A lysine sits near the start of a helix on this target, a bacterial four-helix bundle protein. The surface around it mixes acidic side chains, hydrophobic patches and several arginines. The binder is a 123-residue nanobody, numbered sequentially rather than by an antibody scheme. All structures and binding effects here are computed, not measured in a laboratory.

Target sequence: MMSASEQGVSEVALRSHRDLKVWQIALDMTETLYRTTADWPKSEQYGLVSQVRRAAVSVPANIAEGAGRRTSGEFAHFIGIARGSLAELETLLIIARRLGYIEEPSFRAIMDDLFELGRMTTGLLKSLSERR

Starting nanobody: EVQLVESGGGLVQPGGSLRLSCAASGFTISSYWMSWVRQAPGKGLEWIGTISRSGRTLYNPSLKSLVTISRDNSKNTLYLQMNSLRAEDTATYYCAADNGDLKGFGILDFLYWGQGTTVTVSS

Here is the predicted structure of the unmutated complex.
Amino acid sequence: MMSASEQGVSEVALRSHRDLKVWQIALDMTETLYRTTADWPKSEQYGLVSQVRRAAVSVPANIAEGAGRRTSGEFAHFIGIARGSLAELETLLIIARRLGYIEEPSFRAIMDDLFELGRMTTGLLKSLSERR
Amino acid sequence: EVQLVESGGGLVQPGGSLRLSCAASGFTISSYWMSWVRQAPGKGLEWIGTISRSGRTLYNPSLKSLVTISRDNSKNTLYLQMNSLRAEDTATYYCAADNGDLKGFGILDFLYWGQGTTVTVSS
């Protein structure tokens, strides 16, 4: 039976963000979204493509930034920013789906990852606020 | 009762291949993030990779070219294919499950663990 420390919060700051499941998933989702948006219409290059890619990168970047900070309050702040980017991504991807840029199987797979990241970041945020 | 049972370990020659199985009971594996983890003798735990609920796979970059994770939802079974095995791949291999509601959020934090299956790579 293997587990990290019961609370995990203080050891997260001492361990690299690379040890966080949420970061690994967010990084992989970002790569997927870059590949997914690569064949969207050229007219969207500075529209939806740019917005999706910016929001996608923001998720793992803010998770990593927060994990490098010294306090759980600072970590929670950056997790909050990452969660905002998840909500932005959800909105942008729904728009793209309605415009026909993403087919249903691919859309569902990406939305499942977004929802999972949302659940993980919510749990992490609650854990960090309990430690403040 | 939740149970994860690994099988398929044993002795294999360097350069060989091996497929490990993890039979799950008490839960549906497609509703969980399923992972493989290993522990070489005298060393700490090393994450190998994870398959998401949707079937996407994530791998430890240092092992990515050597392993493939798959699942068969109809058999409720997770698989680890290992190729080009080396002596340093000698370890106990564990199957583990996580649904995102863990106490901890580290890549080795899991709700359920198997008992492990031992792989020895030796001449």

That lysine, the target's Lys21, meets the nanobody's CDR3 loop, while CDR2 faces the target's Asp28, Asp113 and Glu116. Each round mutates the best design so far, the incumbent, and is judged against it.

## Round 1: Gly106→Arg

Gly106 in CDR3 only grazes the target's Asp19 and Lys21. Is Gly106→Arg beneficial, detrimental or neutral?

Beneficial, by prediction, and it is kept. The pose shifts, and the arginine rests against the target's Leu14, Asp19 and Leu20 and hydrogen-bonds to Ser16's backbone. It probably fills space that glycine leaves empty.

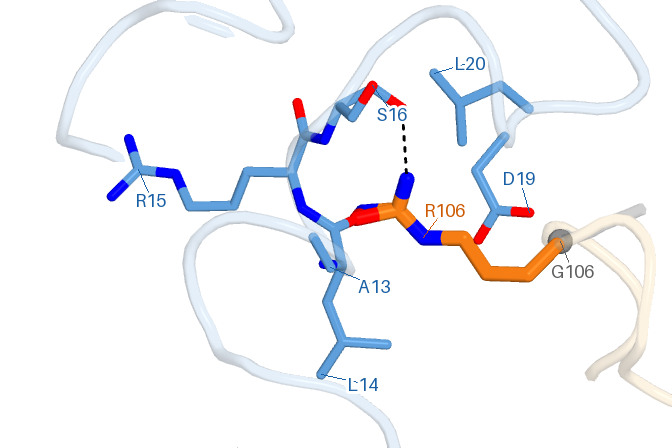
Gly106→Arg, old residue in gray and new in orange, with target Leu14, Ser16, Asp19 and Leu20 in blue. Each close-up shows one of several predicted models, with close polar atoms joined by dashes; some don't hold up in repeat predictions, and the text doesn't count them.

## Round 2: Leu102→Asp

Leu102 in CDR3 has no lasting contact with the target. Would Leu102→Asp compromise the nanobody's hold?

Unlikely: the hold is predicted to tighten, so Asp102 stays. It finds no steady partner either. The binder's Arg53 now leans on the target's Arg119, but the contacts offer no clear explanation.

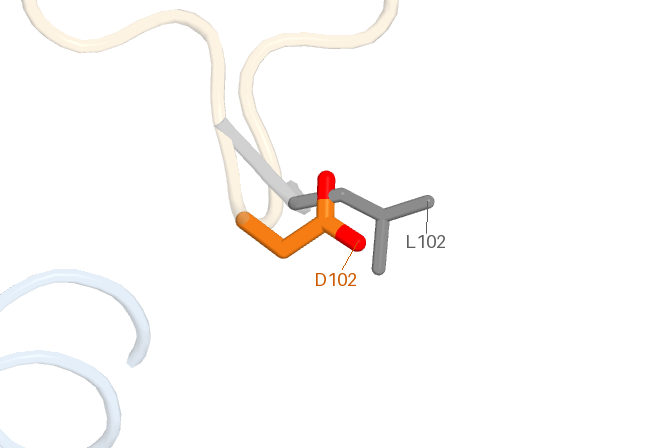
Leu102→Asp, with no target residue near enough to draw.

## Round 3: Arg56→Lys and Asp101→Ser

Arg56 in CDR2 forms salt bridges with the target's Asp28 and Asp113, hydrogen-bonds to Thr32 and touches Ile25 and Met29. Asp101 in CDR3 pairs with the target's Arg119. Say we introduce Arg56→Lys and Asp101→Ser: gain, loss or no real change?

A predicted loss, so the incumbent stands. In a shifted pose, lysine keeps both salt bridges but loses Thr32, Ile25 and Met29, while serine lets go of Arg119. Either mutation could be responsible.

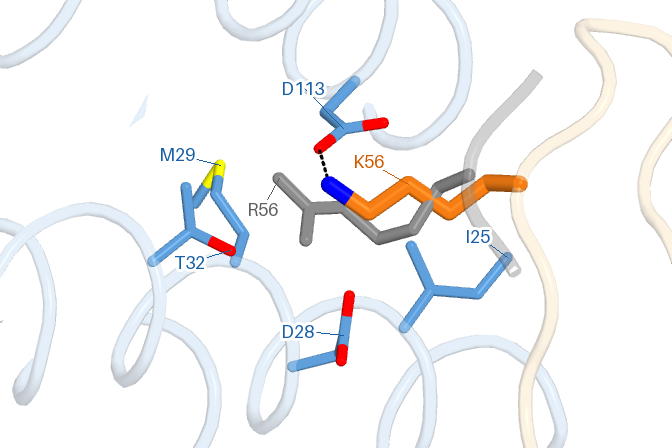
Arg56→Lys beside target Asp28, Thr32 and Asp113.

## Round 4: Arg53→Asn

Arg53 in CDR2 makes a salt bridge with the target's Glu116 but lies against the like-charged Arg119. Does Arg53→Asn help, hurt or do neither?

It hurts predicted binding and is dropped. Asparagine hardly reaches Glu116, the pose moves, and the binder's Trp33 and Ser54 lose hydrogen bonds. The salt bridge seems to outweigh any repulsion.

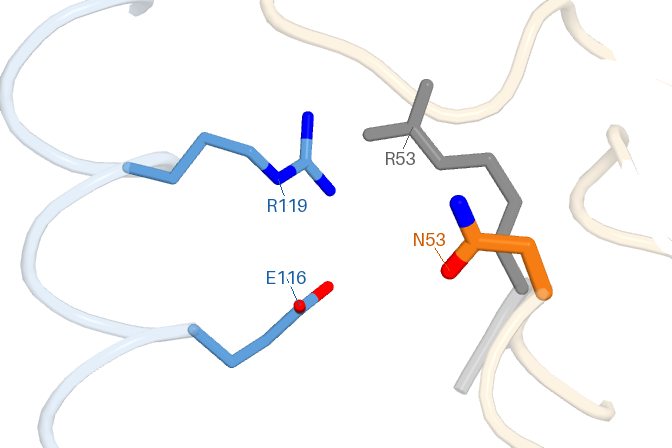
Arg53→Asn near target Glu116 and Arg119, with the old binder overlaid on the new pose.

## Round 5: Arg56→Ile and Arg106→Leu

Arg56 links the target's Asp28, Thr32 and Asp113, while Arg106 meets its Ser16, Asp19 and Leu20. Would Arg56→Ile with Arg106→Leu loosen the grip?

Yes, the modelled grip weakens, and neither is kept. Both hydrophobic side chains find some packing in a shifted pose, but the arginines' salt bridges and hydrogen bonds vanish. That probably matters, though the blame cannot be divided.

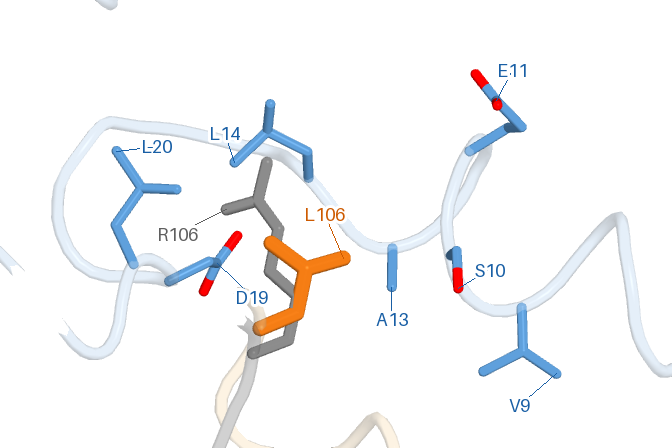
Arg106→Leu beside target Leu14, Asp19 and Leu20.

## Round 6: Leu58→Thr

Leu58 in CDR2 lies against the target's Gln24, Ile25 and Asp28. Suppose we make Leu58→Thr: does binding rise, fall or hold steady?

Predicted binding falls, so leucine stays. Threonine gains a hydrogen bond to Asp28 but gives up Ile25, suggesting that hydrophobic cover is worth more here.

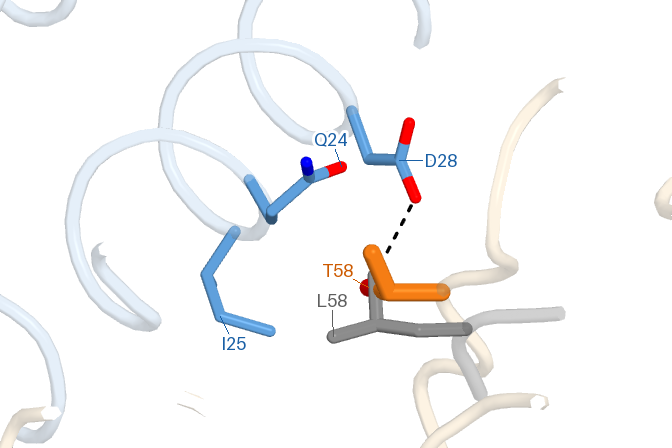
Leu58→Thr with target Gln24, Ile25 and Asp28.

## Round 7: Asp98→Glu

Asp98 in CDR3 forms a salt bridge with the target's Lys21. Is Asp98→Glu helpful, harmful or neutral?

It is predicted to be very harmful and is discarded. No reliable pose emerges, so there are no new contacts to read. Since the charge is unchanged, the extra methylene may simply not fit.

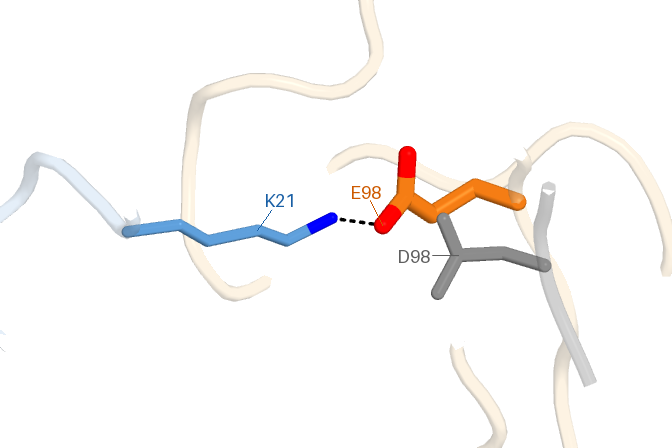
Asp98→Glu with target Lys21.

## Round 8: Asp101→Ser

Asp101 pairs with the target's Arg119. Would Asp101→Ser alone weaken the hold?

Yes, by prediction, so aspartate remains. Serine has no stable contact, and the lost charge pairing is the likely cost. This could account for round 3, leaving the effect of Lys56 unresolved.

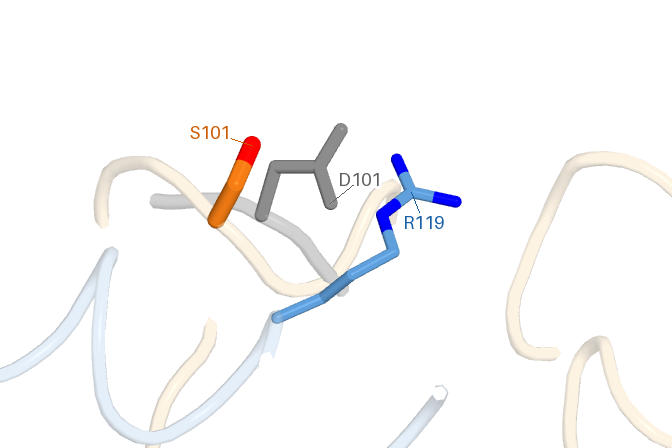
Asp101→Ser with target Arg119.

## Round 9: Arg106→Tyr

Arg106 touches the target's Ser16, Asp19 and Leu20, close to the positive Arg15. Say we build in Arg106→Tyr: gain, loss or little difference?

Little predicted difference, and the incumbent stands. Tyrosine lacks the Ser16 hydrogen bond but lies along Arg15, Asp19 and Leu20, and the binder's Asp109 gains a salt bridge to Arg15. Bulk may matter more than charge here.

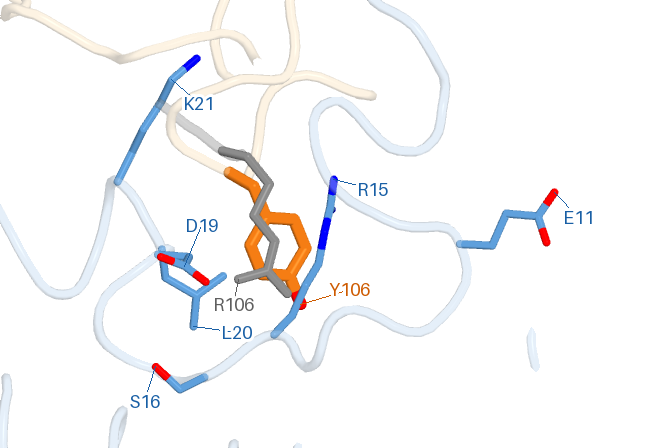
Arg106→Tyr among target Arg15, Asp19 and Leu20.

## Round 10: Trp33→Leu

Trp33 in CDR1 contacts the target's Lys21, Ile25 and Met120 and hydrogen-bonds to Glu116. Which describes Trp33→Leu: beneficial, detrimental or neutral?

Beneficial in the model, making a new incumbent. Leucine only brushes those residues, but the binder's Ser52 now meets Glu116, and the backbones of its Arg53 and Ser54 hydrogen-bond to that glutamate. Removing the large ring may let CDR2 settle around it.

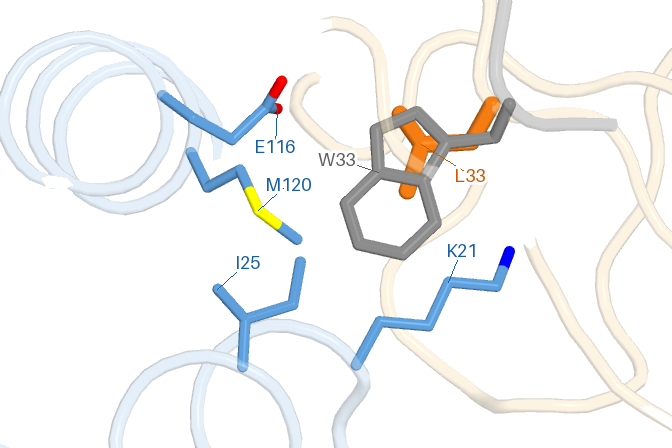
Trp33→Leu facing target Lys21, Ile25, Glu116 and Met120.

## Round 11: Ser52→Ala

Ser52 in CDR2 sits against the target's Glu116. Would Ser52→Ala undermine binding?

Probably not: predicted binding improves, and alanine is carried forward. It keeps the Glu116 contact, while the binder's Arg56 gains packing against the target's Asp113. Shedding a hydroxyl that makes no hydrogen bond to the target may make this spot easier to bury.

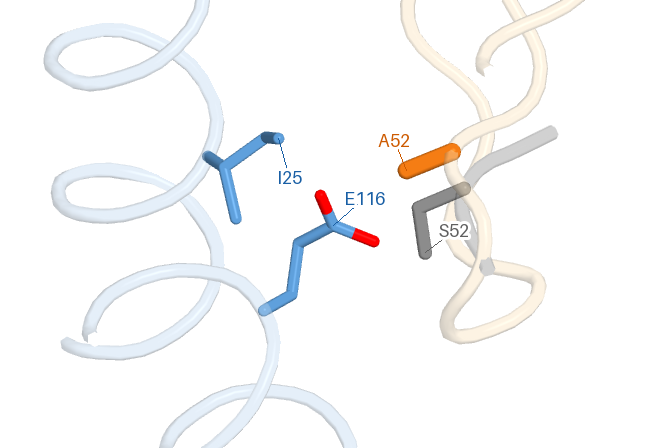
Ser52→Ala near target Ile25 and Glu116.

## Round 12: Ser54→His

Ser54 in CDR2 touches the target's Asp112 and hydrogen-bonds to Asp113 and, through its backbone, Glu116. If we install Ser54→His, is that a gain, a loss or neither?

A computed loss, so serine stays. Histidine touches all three acids and keeps the Asp113 bond, but the backbone bonds from binder positions 53 and 54 to Glu116 disappear. The ring probably crowds this turn.

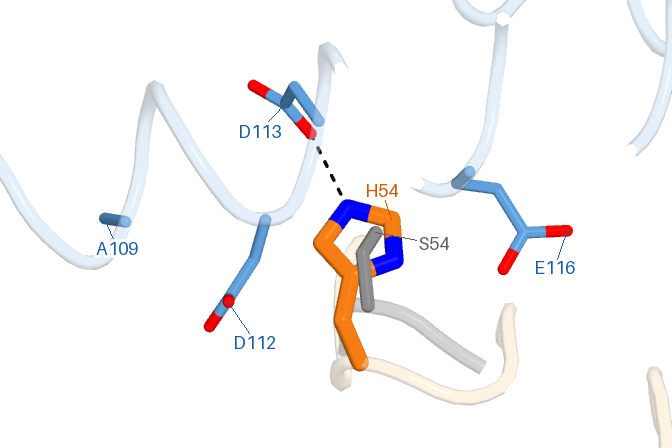
Ser54→His beside target Asp112, Asp113 and Glu116.

## Round 13: Phe105→Arg

Phe105 in CDR3 covers the target's Gly123, Leu124 and Ser127, and bonds backbone to backbone with Lys21. Is Phe105→Arg favorable, unfavorable or neutral?

Neutral, by prediction, and phenylalanine remains. Arginine keeps the backbone bond and lies against the target's Leu20 and Leu124, despite nearing its Arg131. Its long stem may stand in for the ring.

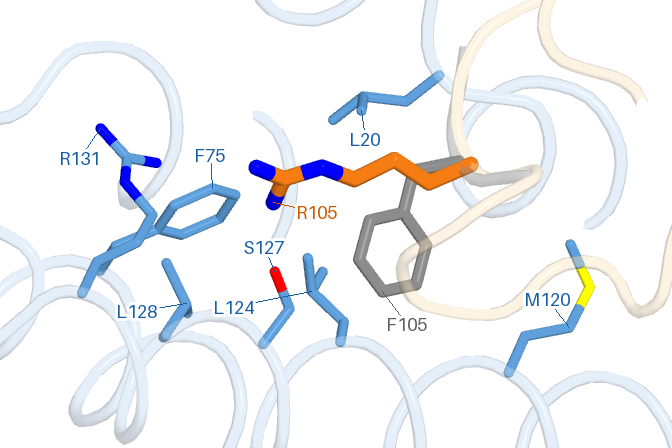
Phe105→Arg among target Leu20, Leu124, Ser127 and Arg131.

## Round 14: Arg56→Gln

Arg56 now touches the target's Ile25 and Asp28, hydrogen-bonds to Thr32 and pairs with Asp113. Would Arg56→Gln compromise the hold?

Yes, the predicted hold weakens sharply, and arginine stays. Glutamine hydrogen-bonds to Asp28 but loses the salt bridge and the Thr32 bond. This acidic patch appears to want both charge and reach.

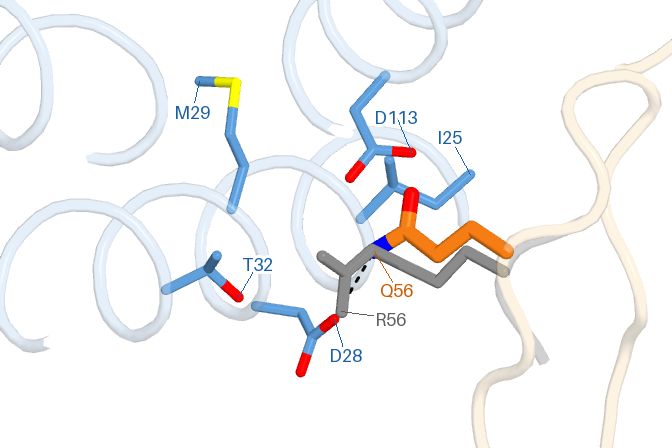
Arg56→Gln with target Asp28, Thr32 and Asp113.

## Round 15: Arg56→Val and Gly104→Leu

Arg56 occupies that same acidic patch, and the backbone of Gly104 in CDR3 hydrogen-bonds to the target's Lys21. Say we combine Arg56→Val and Gly104→Leu: gain, loss or no real change?

A large predicted loss, and both are dropped. Valine scarcely reaches the target's Asp28 and Asp113, and CDR2 loses its backbone bonds to Glu116, while Leu104 keeps the Lys21 bond. Round 14 makes valine the likelier cause, but leucine is untested alone.

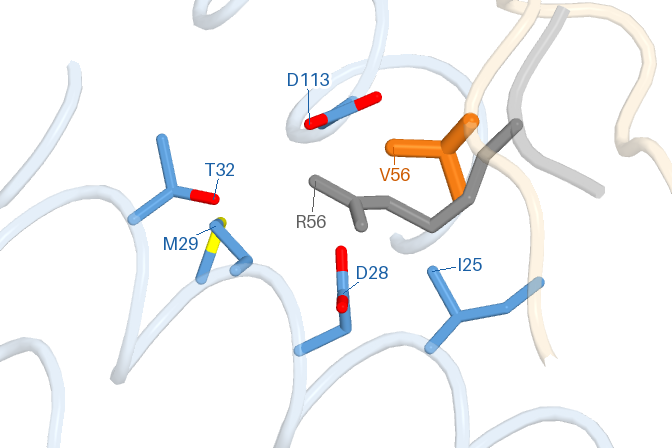
Arg56→Val with target Asp28, Thr32 and Asp113.

## Round 16: Leu58→Ile and Ile107→Leu

Leu58 touches the target's Gln24 and Ile25. Ile107 in CDR3 rests on the target's Asp19, their backbones hydrogen-bonded. Are Leu58→Ile and Ile107→Leu together beneficial, detrimental or neutral?

Beneficial, by prediction, and both are kept. As the pose shifts, Ile58 adds contact with the target's Asp28 and Leu107 with its Lys21, while the binder's Arg56 regains its Asp28 salt bridge. The altered branching may fit better, though neither mutation can be credited alone.

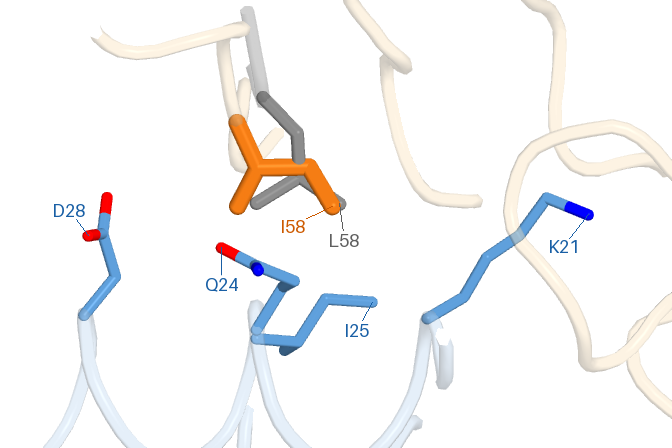
Leu58→Ile beside target Gln24, Ile25 and Asp28.

## What this target wants

The best design carries Trp33→Leu, Ser52→Ala, Leu58→Ile, Leu102→Asp, Gly106→Arg and Ile107→Leu. It is predicted to bind far better than the start, with a confidently modelled interface.

Final nanobody: EVQLVESGGGLVQPGGSLRLSCAASGFTISSYLMSWVRQAPGKGLEWIGTIARSGRTIYNPSLKSLVTISRDNSKNTLYLQMNSLRAEDTATYYCAADNGDDKGFRLLDFLYWGQGTTVTVSS

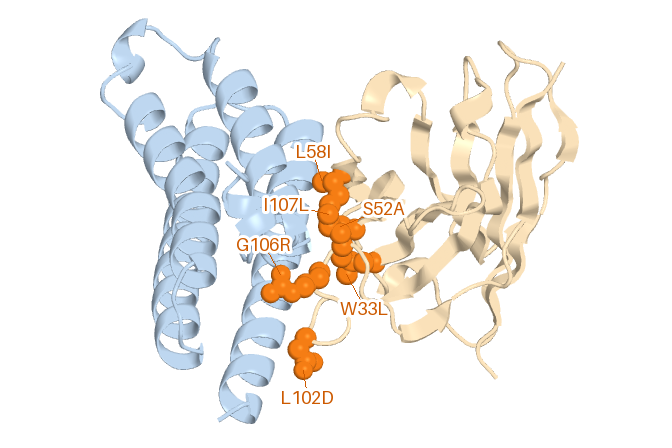
The final complex, with the target pale blue, the nanobody pale orange and side chains that differ from the start as orange spheres.

The predictions favor a binder anchored in two places. In CDR2, they favor arginines at 53 and 56 for the target's Glu116, Asp28 and Asp113, small residues at 52 and 54, and an aliphatic side chain at 58 over the target's Ile25. Nearby, leucine suits position 33 better than tryptophan.

In CDR3, they favor aspartate at 98 for the target's Lys21, with backbone hydrogen bonds from positions 104 to 107 to that lysine and the neighboring Asp19. A large side chain suits 106, and 105 accepts phenylalanine or arginine. Aspartate is also preferred at 101 and 102, although neither forms a salt bridge in the final model.

The changes to avoid, by these predictions, are trading the CDR2 arginines for shorter neutral residues, lengthening Asp98, neutralizing Asp101, crowding position 54 and putting a small polar residue at 58.